# Nanobody swaps against a dehydrogenase/thioesterase

The target is the bifunctional 3-hydroxyacyl-CoA dehydrogenase/thioesterase from Actinomycetes.

Target sequence: MAIDLPSVAQIRELPAVLEGRVSAREIDDNGHMNVLYYLEHNIRAADILLRAAGLDEQYRRERRLGLFTTEHHIAYYSELREGDPLTVHARVLERADKAVHMMTFLVDPQRERLSNTLEIMLVHVDLERRRAASMPEDLAAAVDDLVAVSGKLTWSAPVCGVMGIRR

Starting nanobody, numbered sequentially rather than by an antibody scheme: QWQLVESGGGLVQAGGSLRLSCTASGRSIRGRPMGWYRQTAGNEREWVAFIDKDDDTIYADSVKGRFTISRDNAKNTVYLQMNSLKPEDTAVYYCARILLFSPDSAYVLYWGQGTPVTVSS

This is the structural model for those sequences.
């Protein structure tokens, strides 16, 4: 099934969470960025956003709670080469009591192209018991604020259709 | 969810002072980064002042020494004290709940509706 991709102009309605350039160490034998580093840039951007919402080292250490990734779906639409600029943008699509569904968008601003997407499922866990746990009210509210930002957009995130929060 | 309501704008003579207020509802502002922005006709919003989770403050160069951002957690209100006002301070002033701050590109979670300030010469 074809997925309608957002334009770069639509994606830029979200602020860039991460800006950078493709470094020489990120290049594969074919002369473009290795798929591992697409994943790395997306994960770093997701982490930056979630830490700003309150999921930082202090939260993990003091409350003994954290987020575990349970699913990724990654799609590649265009290559990046050494020295190319990149930005990463993020939407938090939905929150449940113990779960977060989000997507990150890696953009090539030089060529005005969406380069790749990462769809992410996260489960909130009690780090001592190693099992799913309800989010405290303050974290839940912070994540809900991010969901609200996403909810104001008129374009749909290009979700894969086989992952997400189940009721 | 957040609602931010600005007040305190109006007409003031150059050299005068105003205090803008931004009252939040639904959520506490305690420990939350907040900011003030302003917008003149035909231009993009520009950052004016920022207060971080620890109440440390940062100001745009154009307002340093004249404007002060502060908050009162008990009233759930952020203030912008504007002194020594100039005609070029004329703008609509917006309160913002900020997630990630940069002077050039902040991640704003919520905006207020804005309060107009006119500084006459």

All structures and binding changes here are computed predictions, not measurements.

## 1. L109Y

Binder L109, in CDR3, rests against target V149. True or false: L109Y is predicted to outperform the parent, here the starting design.

False, it is predicted to underperform, and the parent stays. The variant has no reliable pose, but a rigid ring with a polar hydroxyl may fit this helix surface less well than leucine.

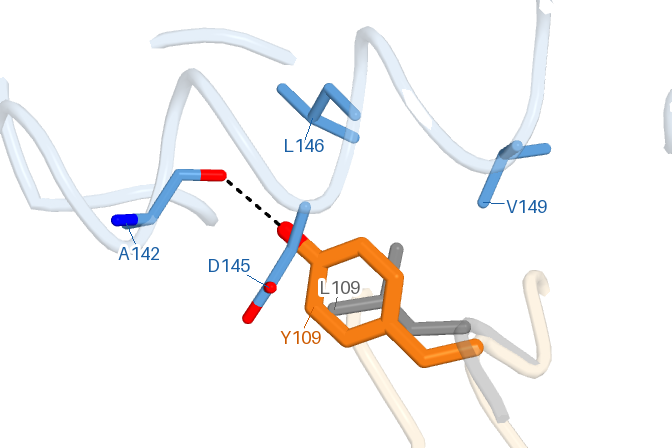
L109Y near target A142, D145, L146 and V149, with the old side chain gray, the new one orange and target residues blue. Dashes in these pictures mark polar contacts in a single prediction; the text counts only contacts that most of the models share.

## 2. R32L/I98V

Neither binder R32 in CDR1 nor I98 in CDR3 touches the target steadily. Suppose someone swaps in R32L/I98V. Is that a predicted upgrade?

No, more of a wash, so the parent is kept. The new residues make no lasting contact either, which may be why removing a charge and a methyl group matters little here.

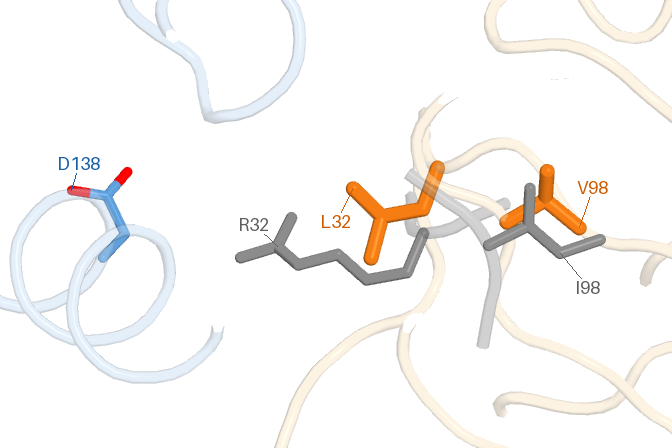
R32L/I98V, shown with target D138.

## 3. L99M/Y107R

In CDR3, binder L99 meets target L49 and A52, while binder Y107 lies against target P15, V17, L49 and L146. Does modelled binding improve with L99M/Y107R?

No, it worsens, and both swaps are dropped. The new contacts are uncertain. Arginine probably suits this nonpolar patch poorly, though the more flexible methionine could share the blame.

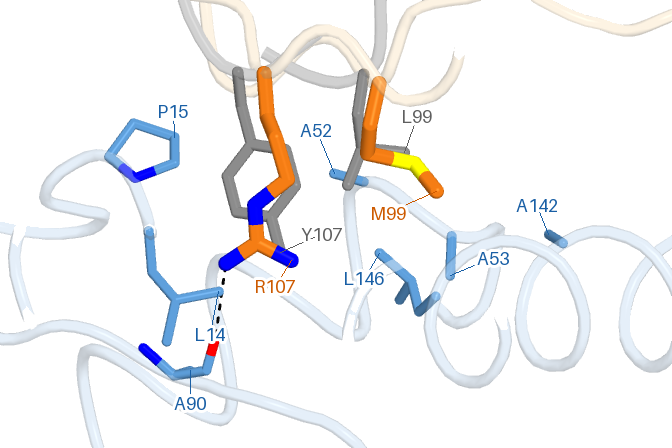
L99M/Y107R among target L14, P15, A52, A53, A90, A142 and L146.

## 4. L100N/A106S

Binder L100 leans on target I48 and A52, and binder A106, also in CDR3, grazes target P15. True or false: L100N/A106S beats the parent in predicted binding.

False, it falls short, and the parent stands. No dependable pose emerges. Both swaps add polar groups, which may be costly to strip of water beside a hydrophobic surface.

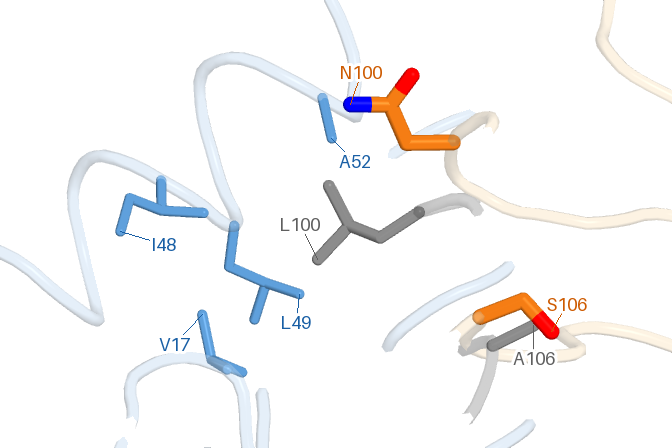
L100N/A106S laid onto the parent's pose, with target V17, I48, L49 and A52.

## 5. R27I

Binder R27, in CDR1, forms a salt bridge with target D145. It also touches target A141 and hydrogen-bonds to its backbone. Would swapping in R27I be a predicted upgrade?

No, a downgrade, so arginine stays. The variant's placement is unclear, but isoleucine's side chain can form neither the salt bridge nor the hydrogen bond, a likely reason for the loss.

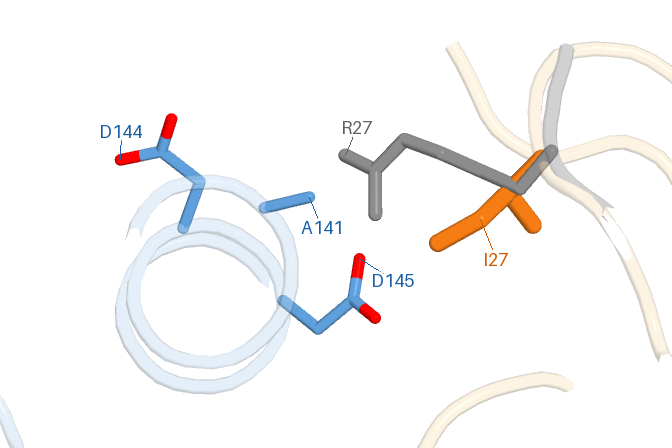
R27I laid onto the parent's pose, with target A141, D144 and D145.

## 6. G31R

Binder G31, in CDR1, has no stable contact with the target. Is the nanobody predicted to bind better with G31R?

Yes, better, and this variant becomes the parent. Binder R31 hydrogen-bonds to target Q58, and binder L100 gains contact with target V17. The long side chain plausibly helps by reaching a polar partner, although replacing glycine may also steady the loop.

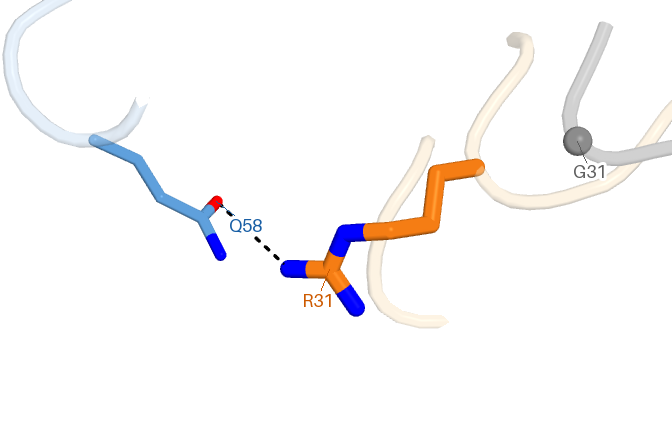
G31R, shown with target Q58.

## 7. Y107T/L109W

In this parent, binder Y107 sits against target P15, while binder L109 only brushes target D145, L146 and V149. True or false: Y107T/L109W is expected to outperform it.

False, it is expected to do far worse and is discarded. Without a trustworthy pose, the cause is conjecture: threonine gives up a broad aromatic surface, and tryptophan may crowd the target helix.

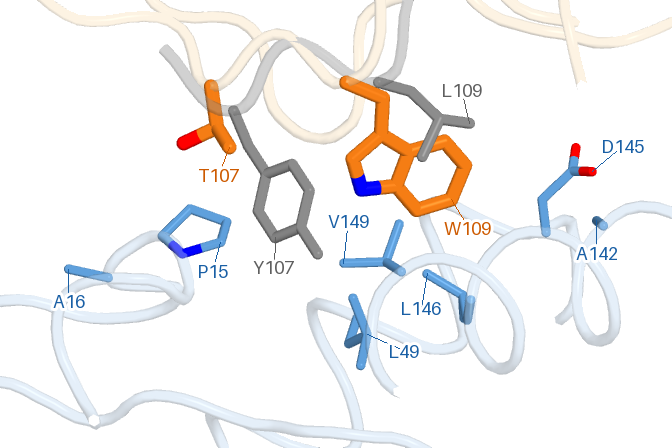
Y107T/L109W among target P15, A16, L49, A142, D145, L146 and V149.

## 8. L99H/L100I

Binder L99 contacts target A52, and binder L100 contacts target V17, I48 and A52. Suppose L99H/L100I goes in. Is that an upgrade in computed binding?

No, a downgrade, and both leucines remain. The variant cannot be placed with confidence. Histidine may be too polar for this patch, or isoleucine's branch near the backbone may distort CDR3.

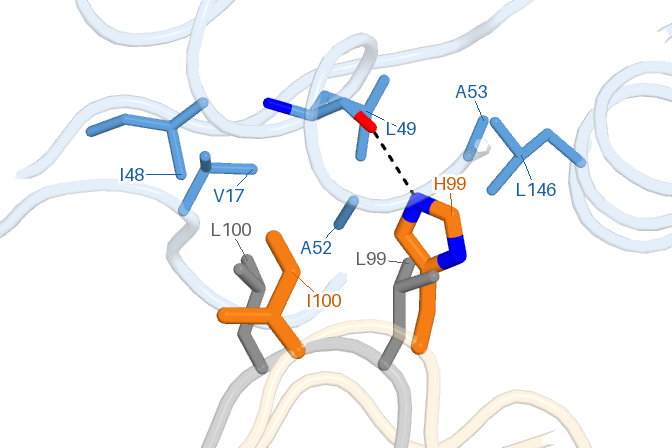
L99H/L100I with target V17, I48, L49, A52, A53 and L146.

## 9. P33Q/F101L

Binder P33 in CDR1 and F101 in CDR3 both lack a consistent target partner. Does predicted binding improve with P33Q/F101L?

Yes, it improves, and both swaps join G31R in the parent. Binder Q33 hydrogen-bonds to the backbone of target A52, and binder L101 settles against target V17 and I48, which binder L100 releases. Binder L99 gains target A53 and L146, binder Y107 regains target L146, and binder R27 stops packing against target A141.

Glutamine offers a hydrogen-bond donor that proline lacks, and leucine may fit where a phenyl ring does not. Either or both could account for the gain.

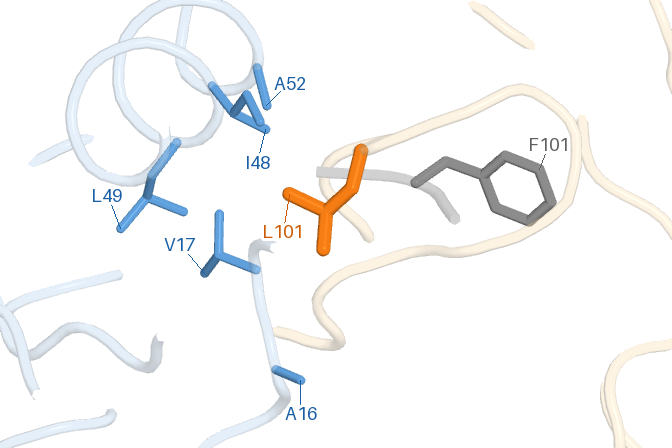
F101L with target A16, V17, I48, L49 and A52, the old binder laid onto the new pose.

## 10. L109W

Binder L109 now presses against target D145 and L146. True or false: L109W alone outperforms the parent in modelled binding.

False, it underperforms by a wide margin, and leucine is retained. No convincing pose is found. Since tyrosine also loses here, the site probably has little room for large rings. This swap could be enough to explain trial 7, although the parent differs.

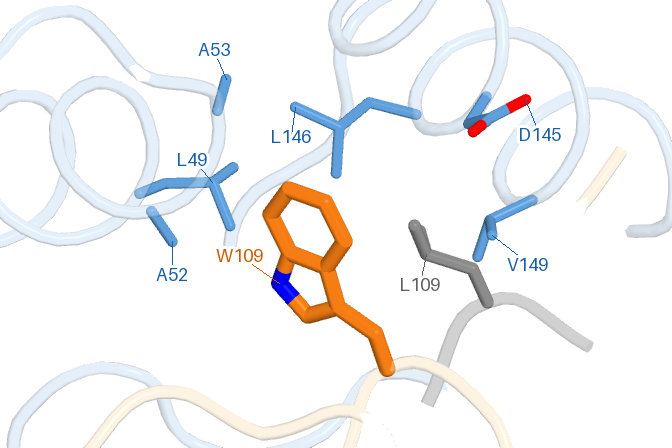
L109W among target L49, A52, A53, D145, L146 and V149.

## 11. R32L/I98V

Binder R32 now skims target A141, while binder I98 still has no regular contact. Suppose R32L/I98V is swapped into this parent. Is it a predicted upgrade?

Yes, an upgrade, and the pair is carried forward. Neither new residue holds a target contact, but in CDR3, binder R97 gains a salt bridge to target D145 and binder L101 reaches target L49. The effect is probably indirect, perhaps through loop shape. The tie in trial 2 suggests that it depends on the swaps adopted since.

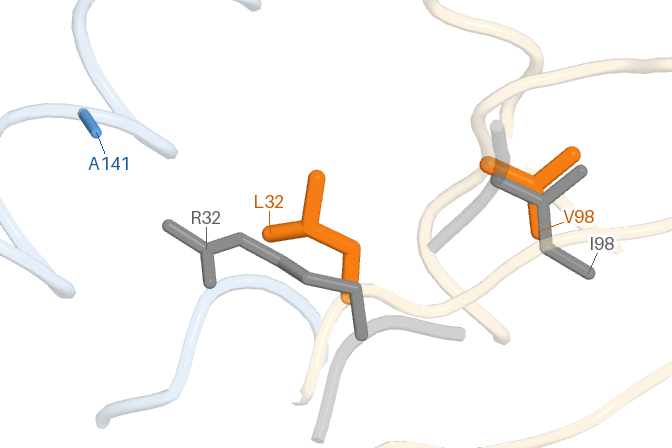
R32L/I98V, shown with target A141.

## 12. D56E/S105T

Binder D56 in CDR2 and S105 in CDR3 make no persistent target contact. Is binding expected to be better with D56E/S105T?

No, about the same, and the parent is unchanged. Both swaps are conservative: binder E56 finds no partner, and binder T105 only grazes target A16. Binder R97 loses its bridge to target D145 at no evident cost, so that bridge may not explain trial 11.

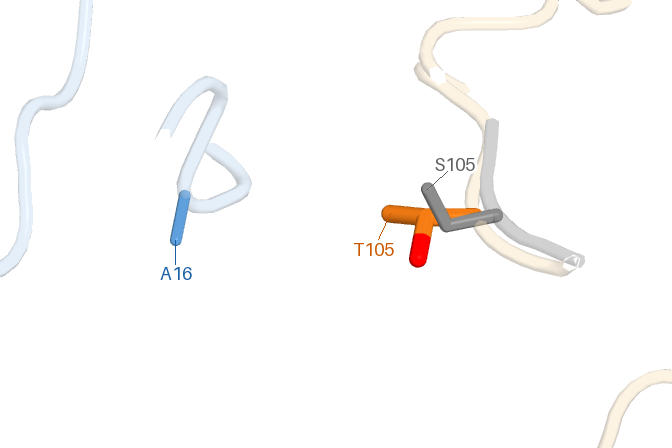
S105T, shown with target A16.

## 13. L100H/Y107S

Binder L100 now lightly touches target A52. Binder Y107 nestles among target P15, V17, L49, L146 and V149 and hydrogen-bonds to the backbone of target A90. True or false: L100H/Y107S is predicted to outperform the parent.

False, it fares far worse and is set aside. Its pose is unresolved. Serine is probably too small to replace tyrosine's extensive packing, though histidine may also contribute.

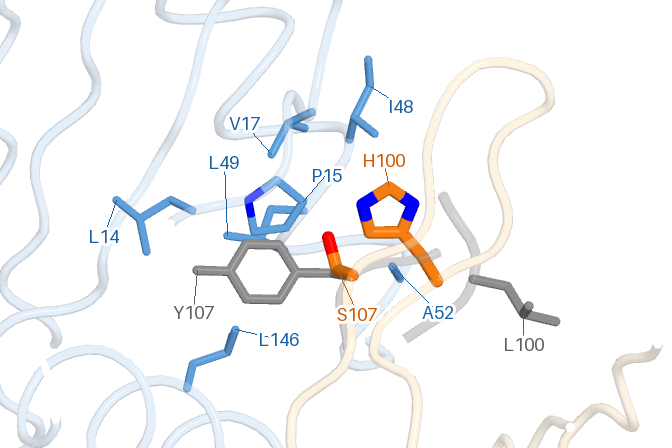
L100H/Y107S laid onto the parent's pose, with target L14, P15, V17, I48, L49, A52 and L146.

## 14. I58T/D104K

Binder I58 in CDR2 and D104 in CDR3 have no steady hold on the target. Would I58T/D104K be an upgrade in predicted binding?

No, it is a wash, and the parent stays. Neither new residue engages the target, which may explain why added polarity and a reversed charge are tolerated. The bridge from binder R97 to target D145 again disappears.

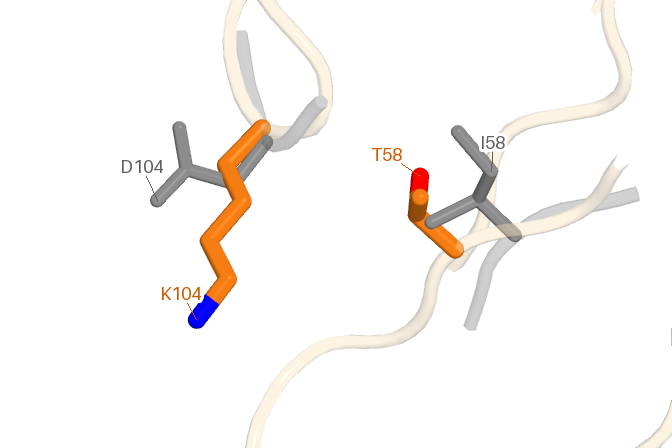
I58T/D104K, with no target residue close enough to draw.

## 15. D104K/S105T

Binder D104 and S105 are CDR3 neighbors without lasting target contacts. Does computed binding improve with D104K/S105T?

No, it stays about the same, and neither swap is kept. The replacements find no steady partners, suggesting that these positions lie outside the core interface.

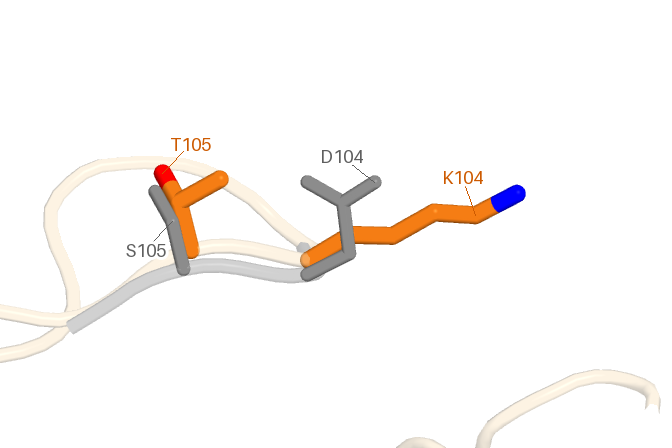
D104K/S105T, with no target residue near enough to show.

## What this target wants

The best design carries G31R/R32L/P33Q/I98V/F101L. It is predicted to bind far better than the starting nanobody, with a confidently modelled interface.

Final sequence: QWQLVESGGGLVQAGGSLRLSCTASGRSIRRLQMGWYRQTAGNEREWVAFIDKDDDTIYADSVKGRFTISRDNAKNTVYLQMNSLKPEDTAVYYCARVLLLSPDSAYVLYWGQGTPVTVSS

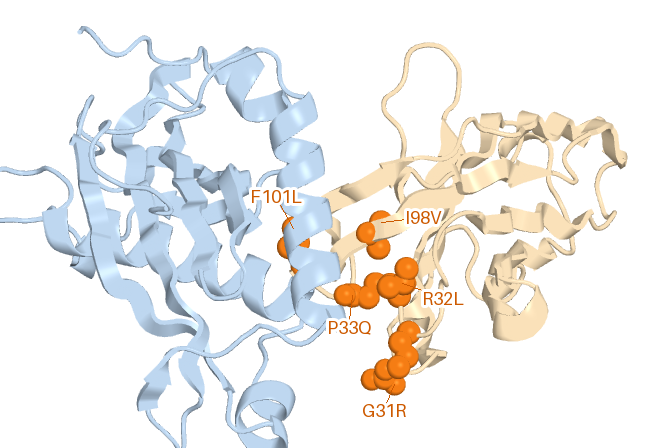
The whole final complex, with the target pale blue, the binder pale orange and side chains that differ from the start as orange spheres.

The predictions favor a hydrophobic CDR3 face. Binder L99 covers target A52, A53 and L146, binder L101 covers target V17, I48 and L49, and binder L109 lies along target D145, L146 and V149. Binder Y107 spreads its ring across the nonpolar patch and hydrogen-bonds to the backbone of target A90.

Around this face, they favor polar partners: binder R27 for target D145, and binder Q33 for the backbone of target A52. Binder R97 also pairs with target D145, but that bridge appears dispensable. Arginine at binder position 31 helps when introduced, although its bond to target Q58 is not among the final contacts. Binder L32 and V98 seem to help indirectly, and only in the later parent.

The predictions argue most directly against large aromatics at binder position 109 and against trading binder R27 for isoleucine. They also discourage polar or charged replacements for binder L99, L100 and Y107, with the caveat that these positions are tested only in paired swaps.